Mutating a minibinder against a Maribacter deaminase

The surface covered by the binder is a stretch of helices and neighboring loops on a putative cytosine/adenosine deaminase from Maribacter sp., where aromatic and aliphatic side chains lie among polar ones. All structures and effects described here come from computer prediction, and none has been measured.

The target, possibly one domain of the protein, has the sequence MQSAQNNLNMVNHDFYMAKCIQLAEEAKQNGNTPVGALIVSKDEILGIGRENTRSKKDITRHAEIEAIQNALKKVKSLKGAILYTTHEPCVMCSYVIRHYEIGTVVFGLRSKYIGGKSSEFNLLETENIPIWSQPPSFIEGVLVKECQQLSINN

The 76-residue starting binder has the sequence NRDAERFERLLRRYSDSISAEQLDFLRGFLVFIRQDSGDDRPPRDRRRLPASARRESARLIYQLAMRILEVLRRQQ

A model of the two together, with the target as the first chain:
């Protein structure tokens, strides 16, 4: 019986963020920035991502992008899906999140990335682009202490 | 696309005026903006929008990208 996972509160977000942290540790071990991400829909992980820009020599290989691209191998649409990521998305990832109509963005550590939610260029919340649907909902600070440890250790 | 070419030229011209991390974020942004029209799996709702709305959206996004570059350059 798997009833303990039916709870849709903060415990479920902690579960998925912990997996993102594991992916971030893997990225770090491979010489990349310690960022990890997941795409989830209906309590199913559709895609995982690790920051891979140095390993792949490709500046587009952020964890969020890899998670989205991997999820698109399993489904045709990510409309309304949940993106979990250890770090606040930058302008590149924000564009892709809006393009694929991600419904919710859950992140741990706030960052002063350009184009992130906390920047003055908040692409994630703009309603001024005619082809884009409603902005995603946001949940921040999930496992923020654990996310902070990613940049300190080995 | 004229907006894409202009943005790329500005990035090259001012690449030493912003951090390498900022430059990589803007270069990545450009990659995905350019690929938008080539994506053959568009969301269903976008099939109802006229081509002019797609062109206006691209114009607005490139204008934002150029504004970001200008603000970042001035912070030097």
């Amino acid at each position: 019986m798997q009833s303990a996972q039916n709870n849709l509160n903060m415990v479920n977000h902690d579960f998925y963020m912990a997996k993102c942290i594991q992916l971030a540790e893997e990225a770090k071990q491979n010489g990349n920035t310690p960022v990890g991400a997941l795409i989830v829909s209906k309590d199913e992980i559709l895609g995982i991502g690790r920051e891979n820009t140095r390993s792949k020599k490709d500046i587009t290989r952020h964890a969020e992008i890899e998670a989205i691209q991997n999820a698109l191998k399993k489904v045709k649409s990510l409309k309304g899906a949940i993106l979990y990521t250890t770090h606040e998305p930058c302008v590149m990832c924000s564009y892709v999140i809006r393009h694929y109509e991600i419904g919710t963005v859950v992140f741990g550590l706030r960052s002063k990335y350009i184009g992130g939610k906390s920047s003055e260029f908040n692409l994630l919340e703009t309603e001024n682009i005619p082809i884009w649907s409603q902005p995603p909902s946001f949940i921040e600070g999930v496992l923020v202490k654990e996310c902070q440890q990613l940049s300190i250790n080995n | 696309n004229r907006d894409a070419e202009r943005f790329e030229r500005l990035l090259r011209r001012y690449s030493d005026s912003i951090s390498a991390e900022q430059l990589d974020f803007l270069r990545g942004f450009l990659v995905f903006i350019r690929q938008d029209s080539g994506d053959d799996r568009p969301p269903r709702d976008r099939r109802r929008l006229p081509a002019s709305a797609r062109r206006e959206s691209a114009r607005l996004i490139y204008q934002l990208a150029m504004r970001i570059l200008e603000v970042l350059r001035r912070q030097q």

Binder helix 2 lies across the target's Thr60, Met92 and Tyr95, while helix 3 runs past the target's Phe121, Leu123 and Ile131. A loop joins the two helices. Each variant is made from, and compared with, the working design, meaning the best so far. Initially this is the starting binder.

Predicted binding by the F32L/D45N variant trails that of the working design by a wide margin. Phe32 of binder helix 2 normally nestles among the target's Thr60, Ile65, Met92, Tyr95 and Val96, and Asp45 in the binder loop forms a salt bridge with target Lys79, though it also lies near the like-charged Glu101. The variant has no reliable bound structure. Leucine may underfill the site and asparagine cannot form the salt bridge, but the two effects cannot be separated.

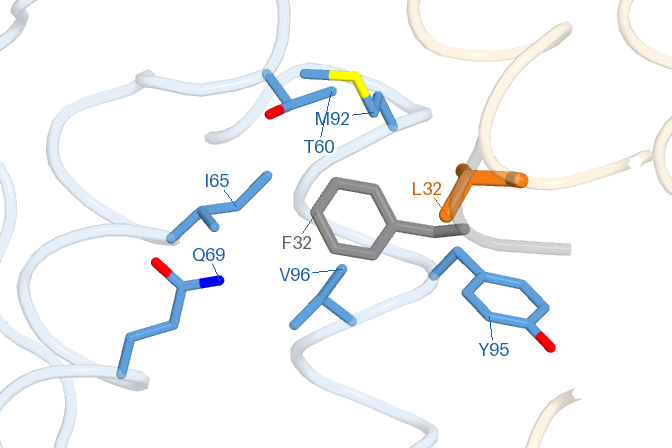
F32L beside target Thr60, Ile65, Met92, Tyr95 and Val96, with the old side chain gray, the new one orange and target residues blue. The close-ups each come from a single predicted structure, whose polar contacts are dashed; some don't hold up in repeat predictions, and the text doesn't count them.

The D36N variant is expected to lose much of its affinity for the target. Asp36, on binder helix 2, hydrogen-bonds to the target's Tyr95 and His99. Asparagine keeps the shape while removing the charge, yet the complex can no longer be modelled with confidence. The contacts do not explain so large an effect.

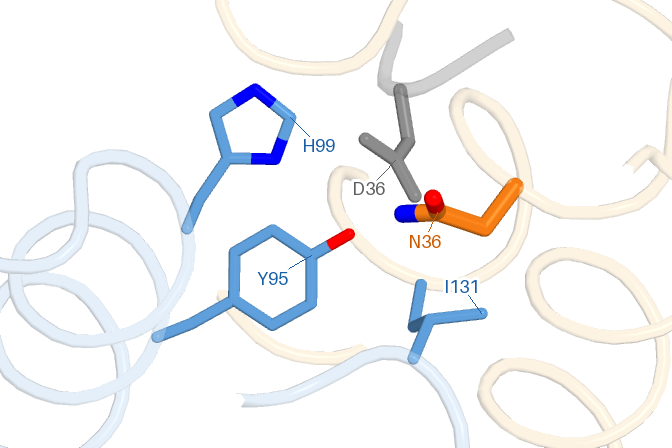
D36N, laid onto the earlier pose, near target Tyr95, His99 and Ile131.

In the D39E variant, modelled recognition of the target is poorer. Neither acid makes a lasting target contact from this position in the binder loop. The binder's Arg46, however, stops resting against target His99, so the longer side chain may act indirectly by shifting the loop.

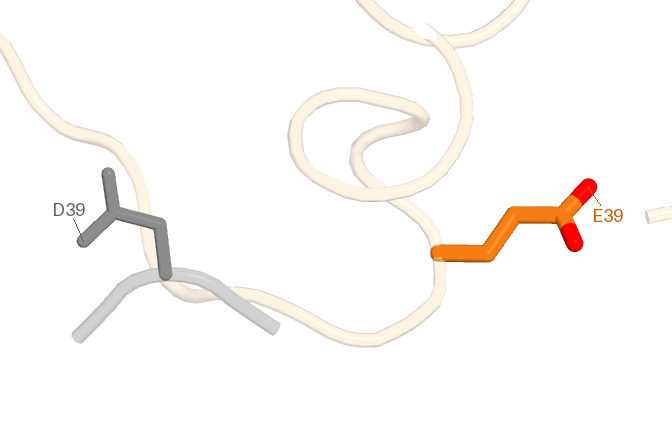
D39E, with the old binder laid onto the new pose and no target residue close enough to draw.

For binding to the target, F25Y is predicted to be about neutral. Phe25, on binder helix 2, touches the target's His62, Cys90, Tyr113 and Ile114. Tyrosine keeps Cys90 and Ile114, adds Met92 and hydrogen-bonds to the backbone of Val91 and Met92. Meanwhile binder Phe29 loses target Leu123, and binder Val31 loses target Thr60. New hydrogen bonds need not bring a net gain when packing is given up.

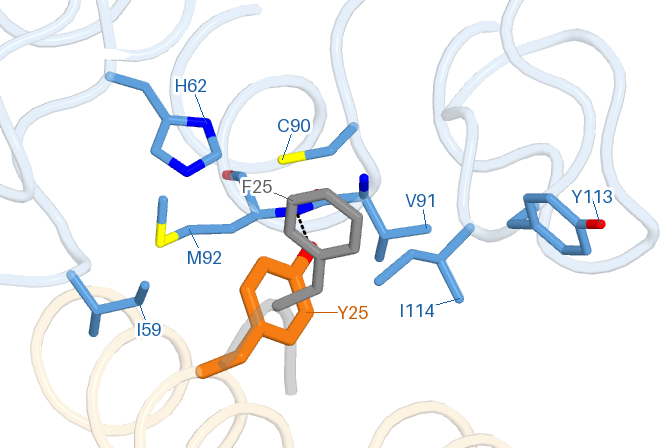
F25Y among target His62, Cys90, Val91, Met92, Tyr113 and Ile114.

Against the working design, P43T/R46K is predicted to give a poorer binder. In the binder loop, Pro43 grazes the target's His99 and Glu101, while Arg46 hydrogen-bonds to the backbone of His99 and Ile131. Neither replacement holds a target contact. Lysine lacks arginine's spread of hydrogen-bond donors and threonine lacks proline's rigidity, so either could loosen the loop.

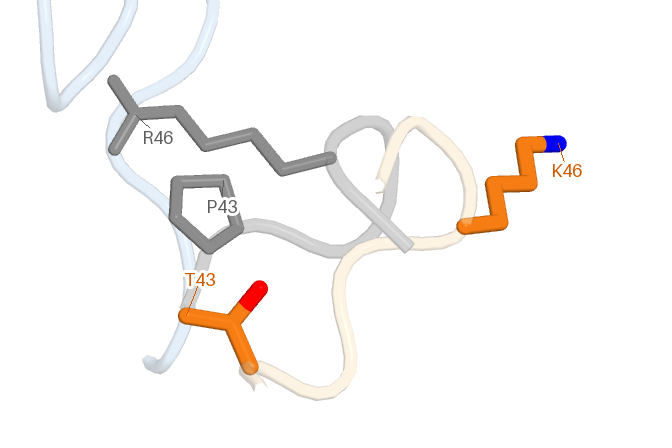
P43T/R46K, with the old binder laid onto the new pose and no target residue close enough to draw.

The L26I/L72E variant likely loses heavily on binding. Leu26 of binder helix 2 and Leu72 of helix 3 both lean on target Ile114, and the variant cannot be placed reliably on the target. A carboxylate is a poor partner for isoleucine, although the altered branching at position 26 may share the blame.

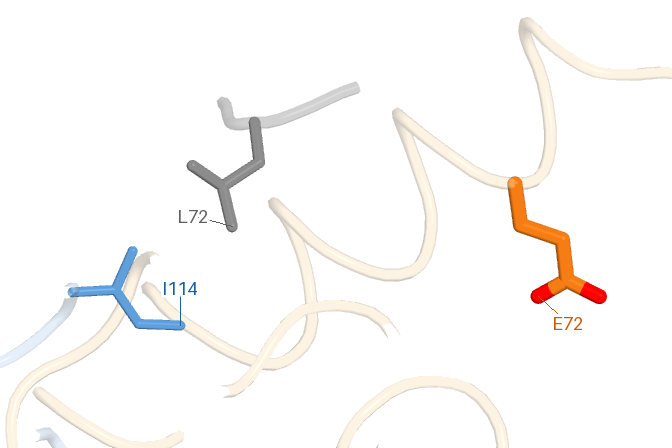
L72E, laid onto the earlier pose, beside target Ile114.

Computed binding by the L26M/L60T variant falls below that of the working design. Binder Met26 fails to keep leucine's contact with target Ile114, whereas the threonine at position 60 of helix 3 still reaches target Ile129. Binder Phe25 also trades the target's His62 and Tyr113 for Val91. The disturbance centers on helix 2, but neither mutation is isolated.

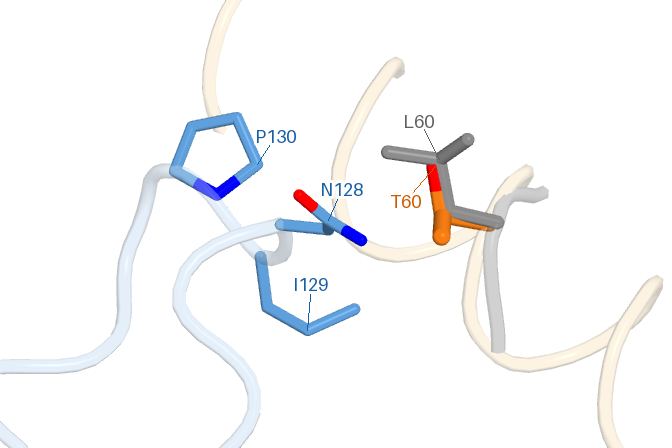
L60T beside target Asn128, Ile129 and Pro130.

The D24E/R46K variant is expected to suffer a large loss of affinity. Asp24 of binder helix 2 sits against target Ile59, and binder Arg46 ties the loop to the target backbone. Both mutations preserve charge, yet no dependable complex emerges. R46K has now appeared in two unfavorable pairs, which casts suspicion on lysine without proving it responsible.

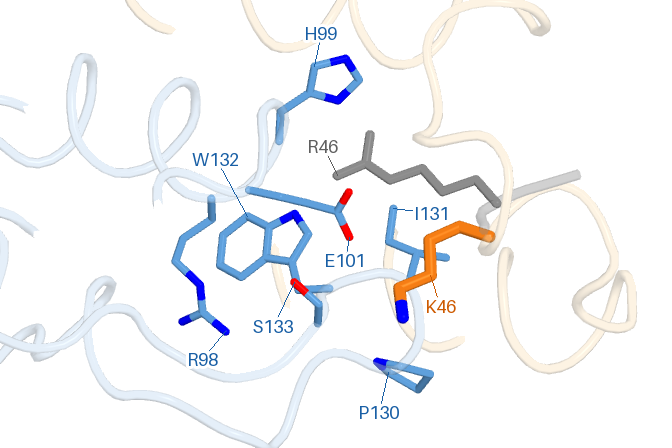
R46K near target Arg98, His99, Glu101, Ile131 and Trp132.

In the F29N/V31I variant, predicted recognition is far poorer. On binder helix 2, Phe29 spans the target's Val91, Tyr95 and Leu123, and Val31 meets target Thr60. The variant's position on the target is uncertain. A small amide is an unlikely substitute for a ring in this nonpolar patch, though the extra bulk at position 31 could also matter.

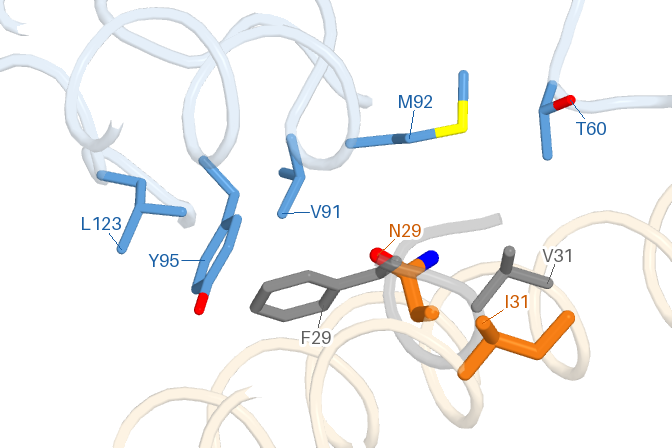
F29N/V31I with target Thr60, Val91, Met92, Tyr95 and Leu123.

For modelled binding, I68R is strongly detrimental. Ile68, on binder helix 3, lies against the ring of target Phe121, and with arginine there is no trustworthy bound structure. A long, charged side chain probably cannot replace this compact hydrophobic contact.

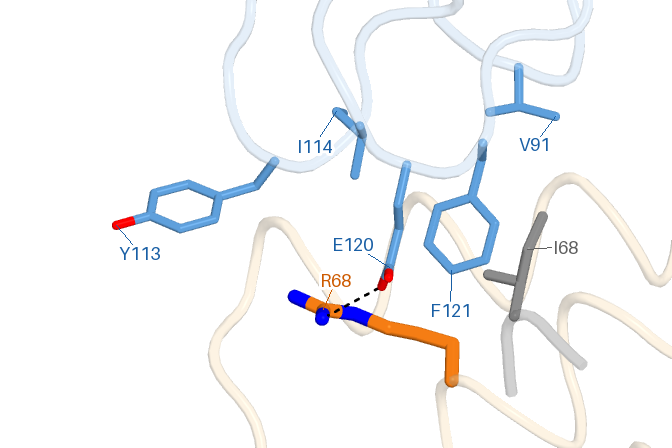
I68R near target Val91, Tyr113, Ile114, Glu120 and Phe121.

The L26V mutation is predicted to leave a much poorer binder. Valine loses the contact that binder Leu26 makes with target Ile114, and target Tyr113 exchanges the binder's Phe25 for Leu72 and Gln75. Valine is shorter and less suited to a helix, but the longer methionine also missed Ile114, which suggests that leucine's particular shape matters.

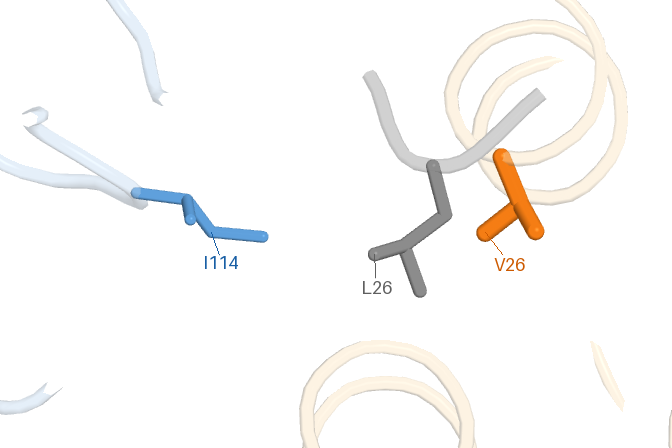
L26V beside target Ile114.

Against the working design, L64Q likely wins on binding. Leu64 of binder helix 3 rests on target Leu123, whereas glutamine only brushes target Phe121. These contacts do not account for the gain, although a polar side chain may suit a spot beside a target loop. L64Q is carried forward into the working design.

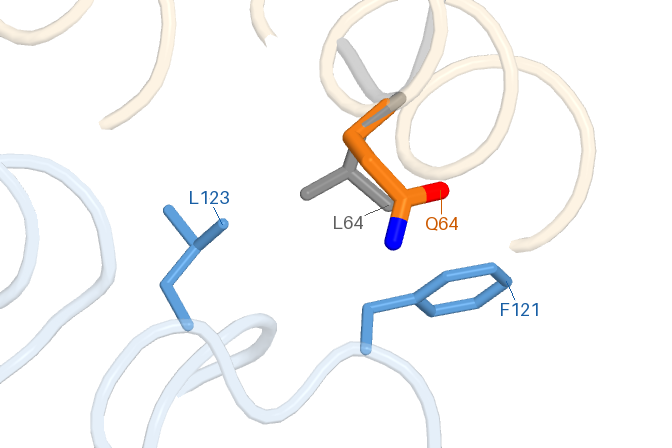
L64Q near target Phe121 and Leu123.

Predicted binding by the V31L variant falls far short of that of the new working design. Binder Val31 touches target Thr60, and leucine, despite being larger, makes no persistent contact. The compact shape of valine may fit this spot better. Isoleucine also appeared here in an unfavorable variant, though with a second mutation.

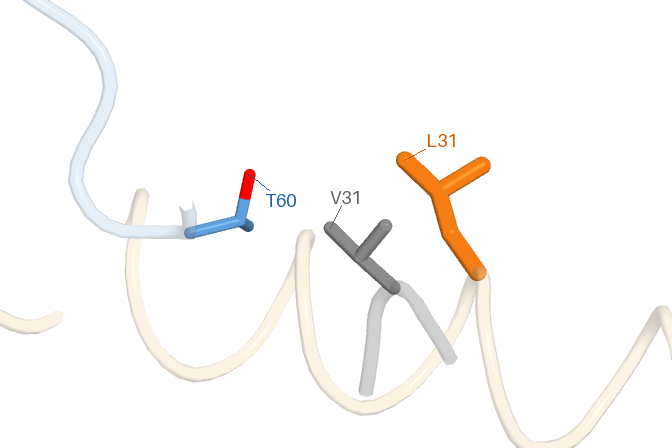
V31L beside target Thr60.

The F25V/D36N variant is expected to gain affinity. Binder Val25 touches the target's Cys90 and Ile114, giving up the ring's contacts with His62 and Tyr113, and binder Asn36 keeps the hydrogen bonds to target Tyr95 and His99. Binder Gln64 now hydrogen-bonds to the backbone of target Phe121, and target Val91 passes from binder Phe29 to Ile68.

The smaller residue at position 25 may let the helices settle differently, but neither mutation can be credited alone. D36N was strongly unfavorable in the starting binder, so its effect appears to depend on the surrounding sequence. Both mutations join L64Q in the working design.

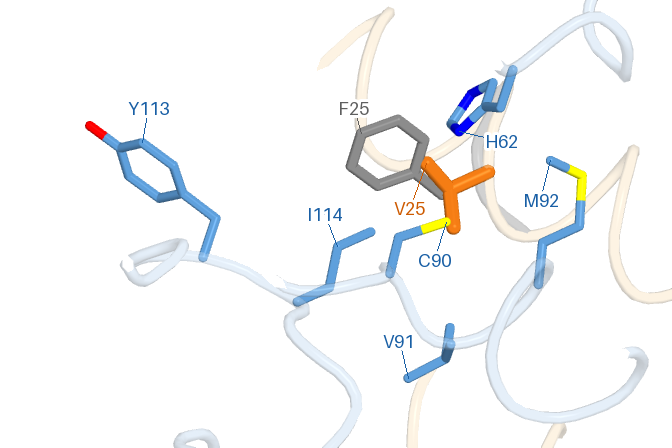
F25V among target His62, Cys90, Val91, Met92, Tyr113 and Ile114.

In the R46Q/L49K variant, modelled recognition is essentially intact. In the binder loop, Gln46 gives up arginine's hydrogen bond to the backbone of target His99 and only skims target Glu101. Lys49 still lies against target Ile131, presumably using the hydrocarbon part of its side chain as leucine does. With no gain, the pair is not retained.

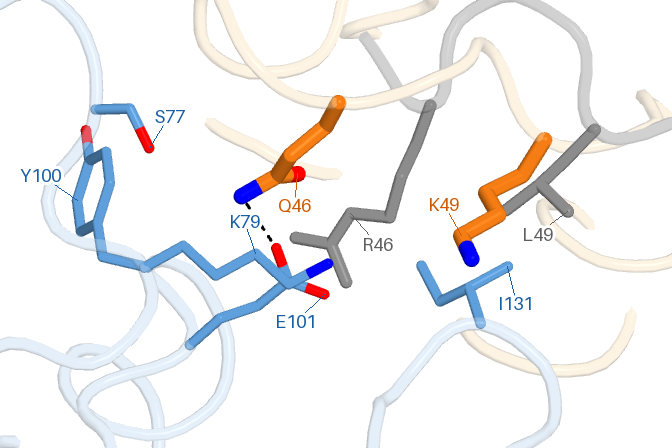
R46Q/L49K, with the old binder laid onto the new pose, near target Lys79, Tyr100, Glu101 and Ile131.

For binding to the target, L60F is predicted to be severely detrimental. Leu60 of binder helix 3 fits against the target's Ile129 and Pro130, and phenylalanine leaves the bound arrangement unresolved. The smaller threonine kept contact with Ile129, so the rigid ring may be too bulky.

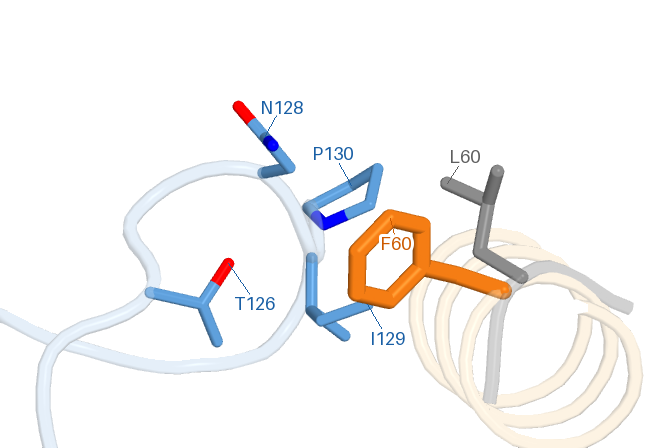
L60F, laid onto the earlier pose, near target Thr126, Asn128, Ile129 and Pro130.

Against the working design, V25R/N36F is predicted to leave binding about unchanged. Binder Arg25 touches the same target Cys90 and Ile114 as valine. Binder Phe36 cannot make the hydrogen bonds but lies against the target's Tyr95, Val96, His99 and Tyr100, so aromatic packing may compensate. Binder Phe29 regains target Val91, while binder Leu60 loses target Pro130. The working design stays as it is.

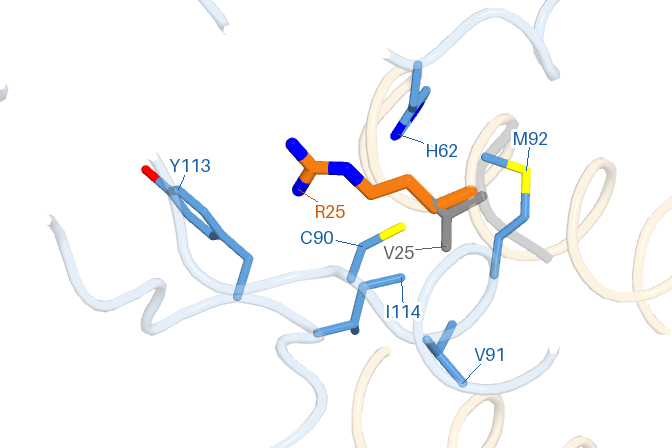
V25R among target His62, Cys90, Val91, Met92, Tyr113 and Ile114.

The R46Q variant likely ties with the working design on binding. Binder Gln46 keeps the hydrogen bond to the backbone of target His99 and also touches target Ile131, so a positive charge seems unnecessary here. Elsewhere, binder Arg44 approaches the like-charged target Lys76, and binder Gln64 loses its hydrogen bond to target Phe121, with no evident net cost. The mutation is not kept.

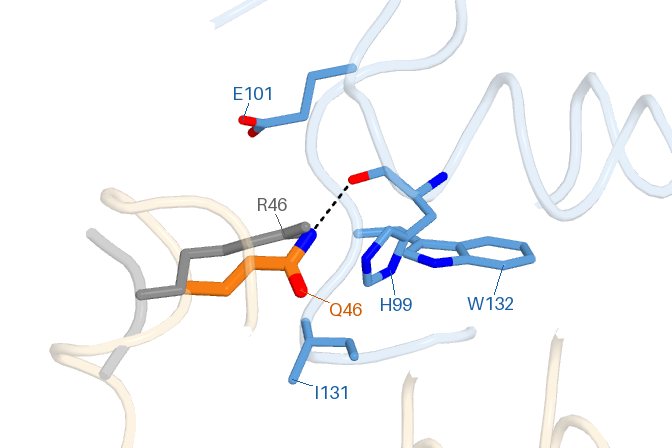
R46Q near target His99, Glu101, Ile131 and Trp132.

The best design overall is therefore F25V/D36N/L64Q. It has a confidently modelled interface and is predicted to bind far better than the starting binder.

Its sequence is NRDAERFERLLRRYSDSISAEQLDVLRGFLVFIRQNSGDDRPPRDRRRLPASARRESARLIYQQAMRILEVLRRQQ

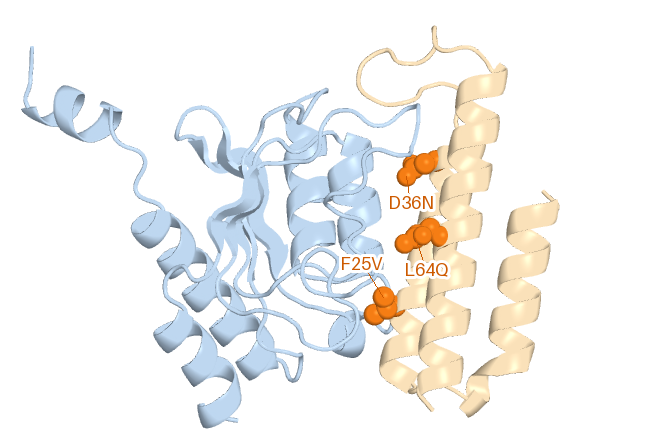
The final complex, with the target pale blue, the binder pale orange and the side chains that differ from the start as orange spheres.

On this target, the predictions favor a hydrophobic center, with binder Phe29, Phe32, Ile33 and Ile61 gathered around target Tyr95, although none of these was mutated alone. Around it they favor aliphatic residues of particular size: binder Val31 against target Thr60, Leu60 against Ile129 and Pro130, and Ile68 against Val91 and Phe121. Binder Leu26 is also worth keeping, even though it has no steady target contact in the final model, as is Leu72 beside target Ile114.

Polar residues are favored at binder position 64, where glutamine outperforms leucine, and accepted at position 46, where arginine or glutamine can reach the backbone of target His99. Positions 25 and 36 allow varied chemistry in some combinations, with valine and asparagine the pair retained. The predictions argue against leucine at 31, an aromatic ring at 60, arginine at 68, valine at 26 and glutamate at 39, and more tentatively against lysine at 46 or an acid at 72. Even conservative mutations need checking in the sequence that will carry them.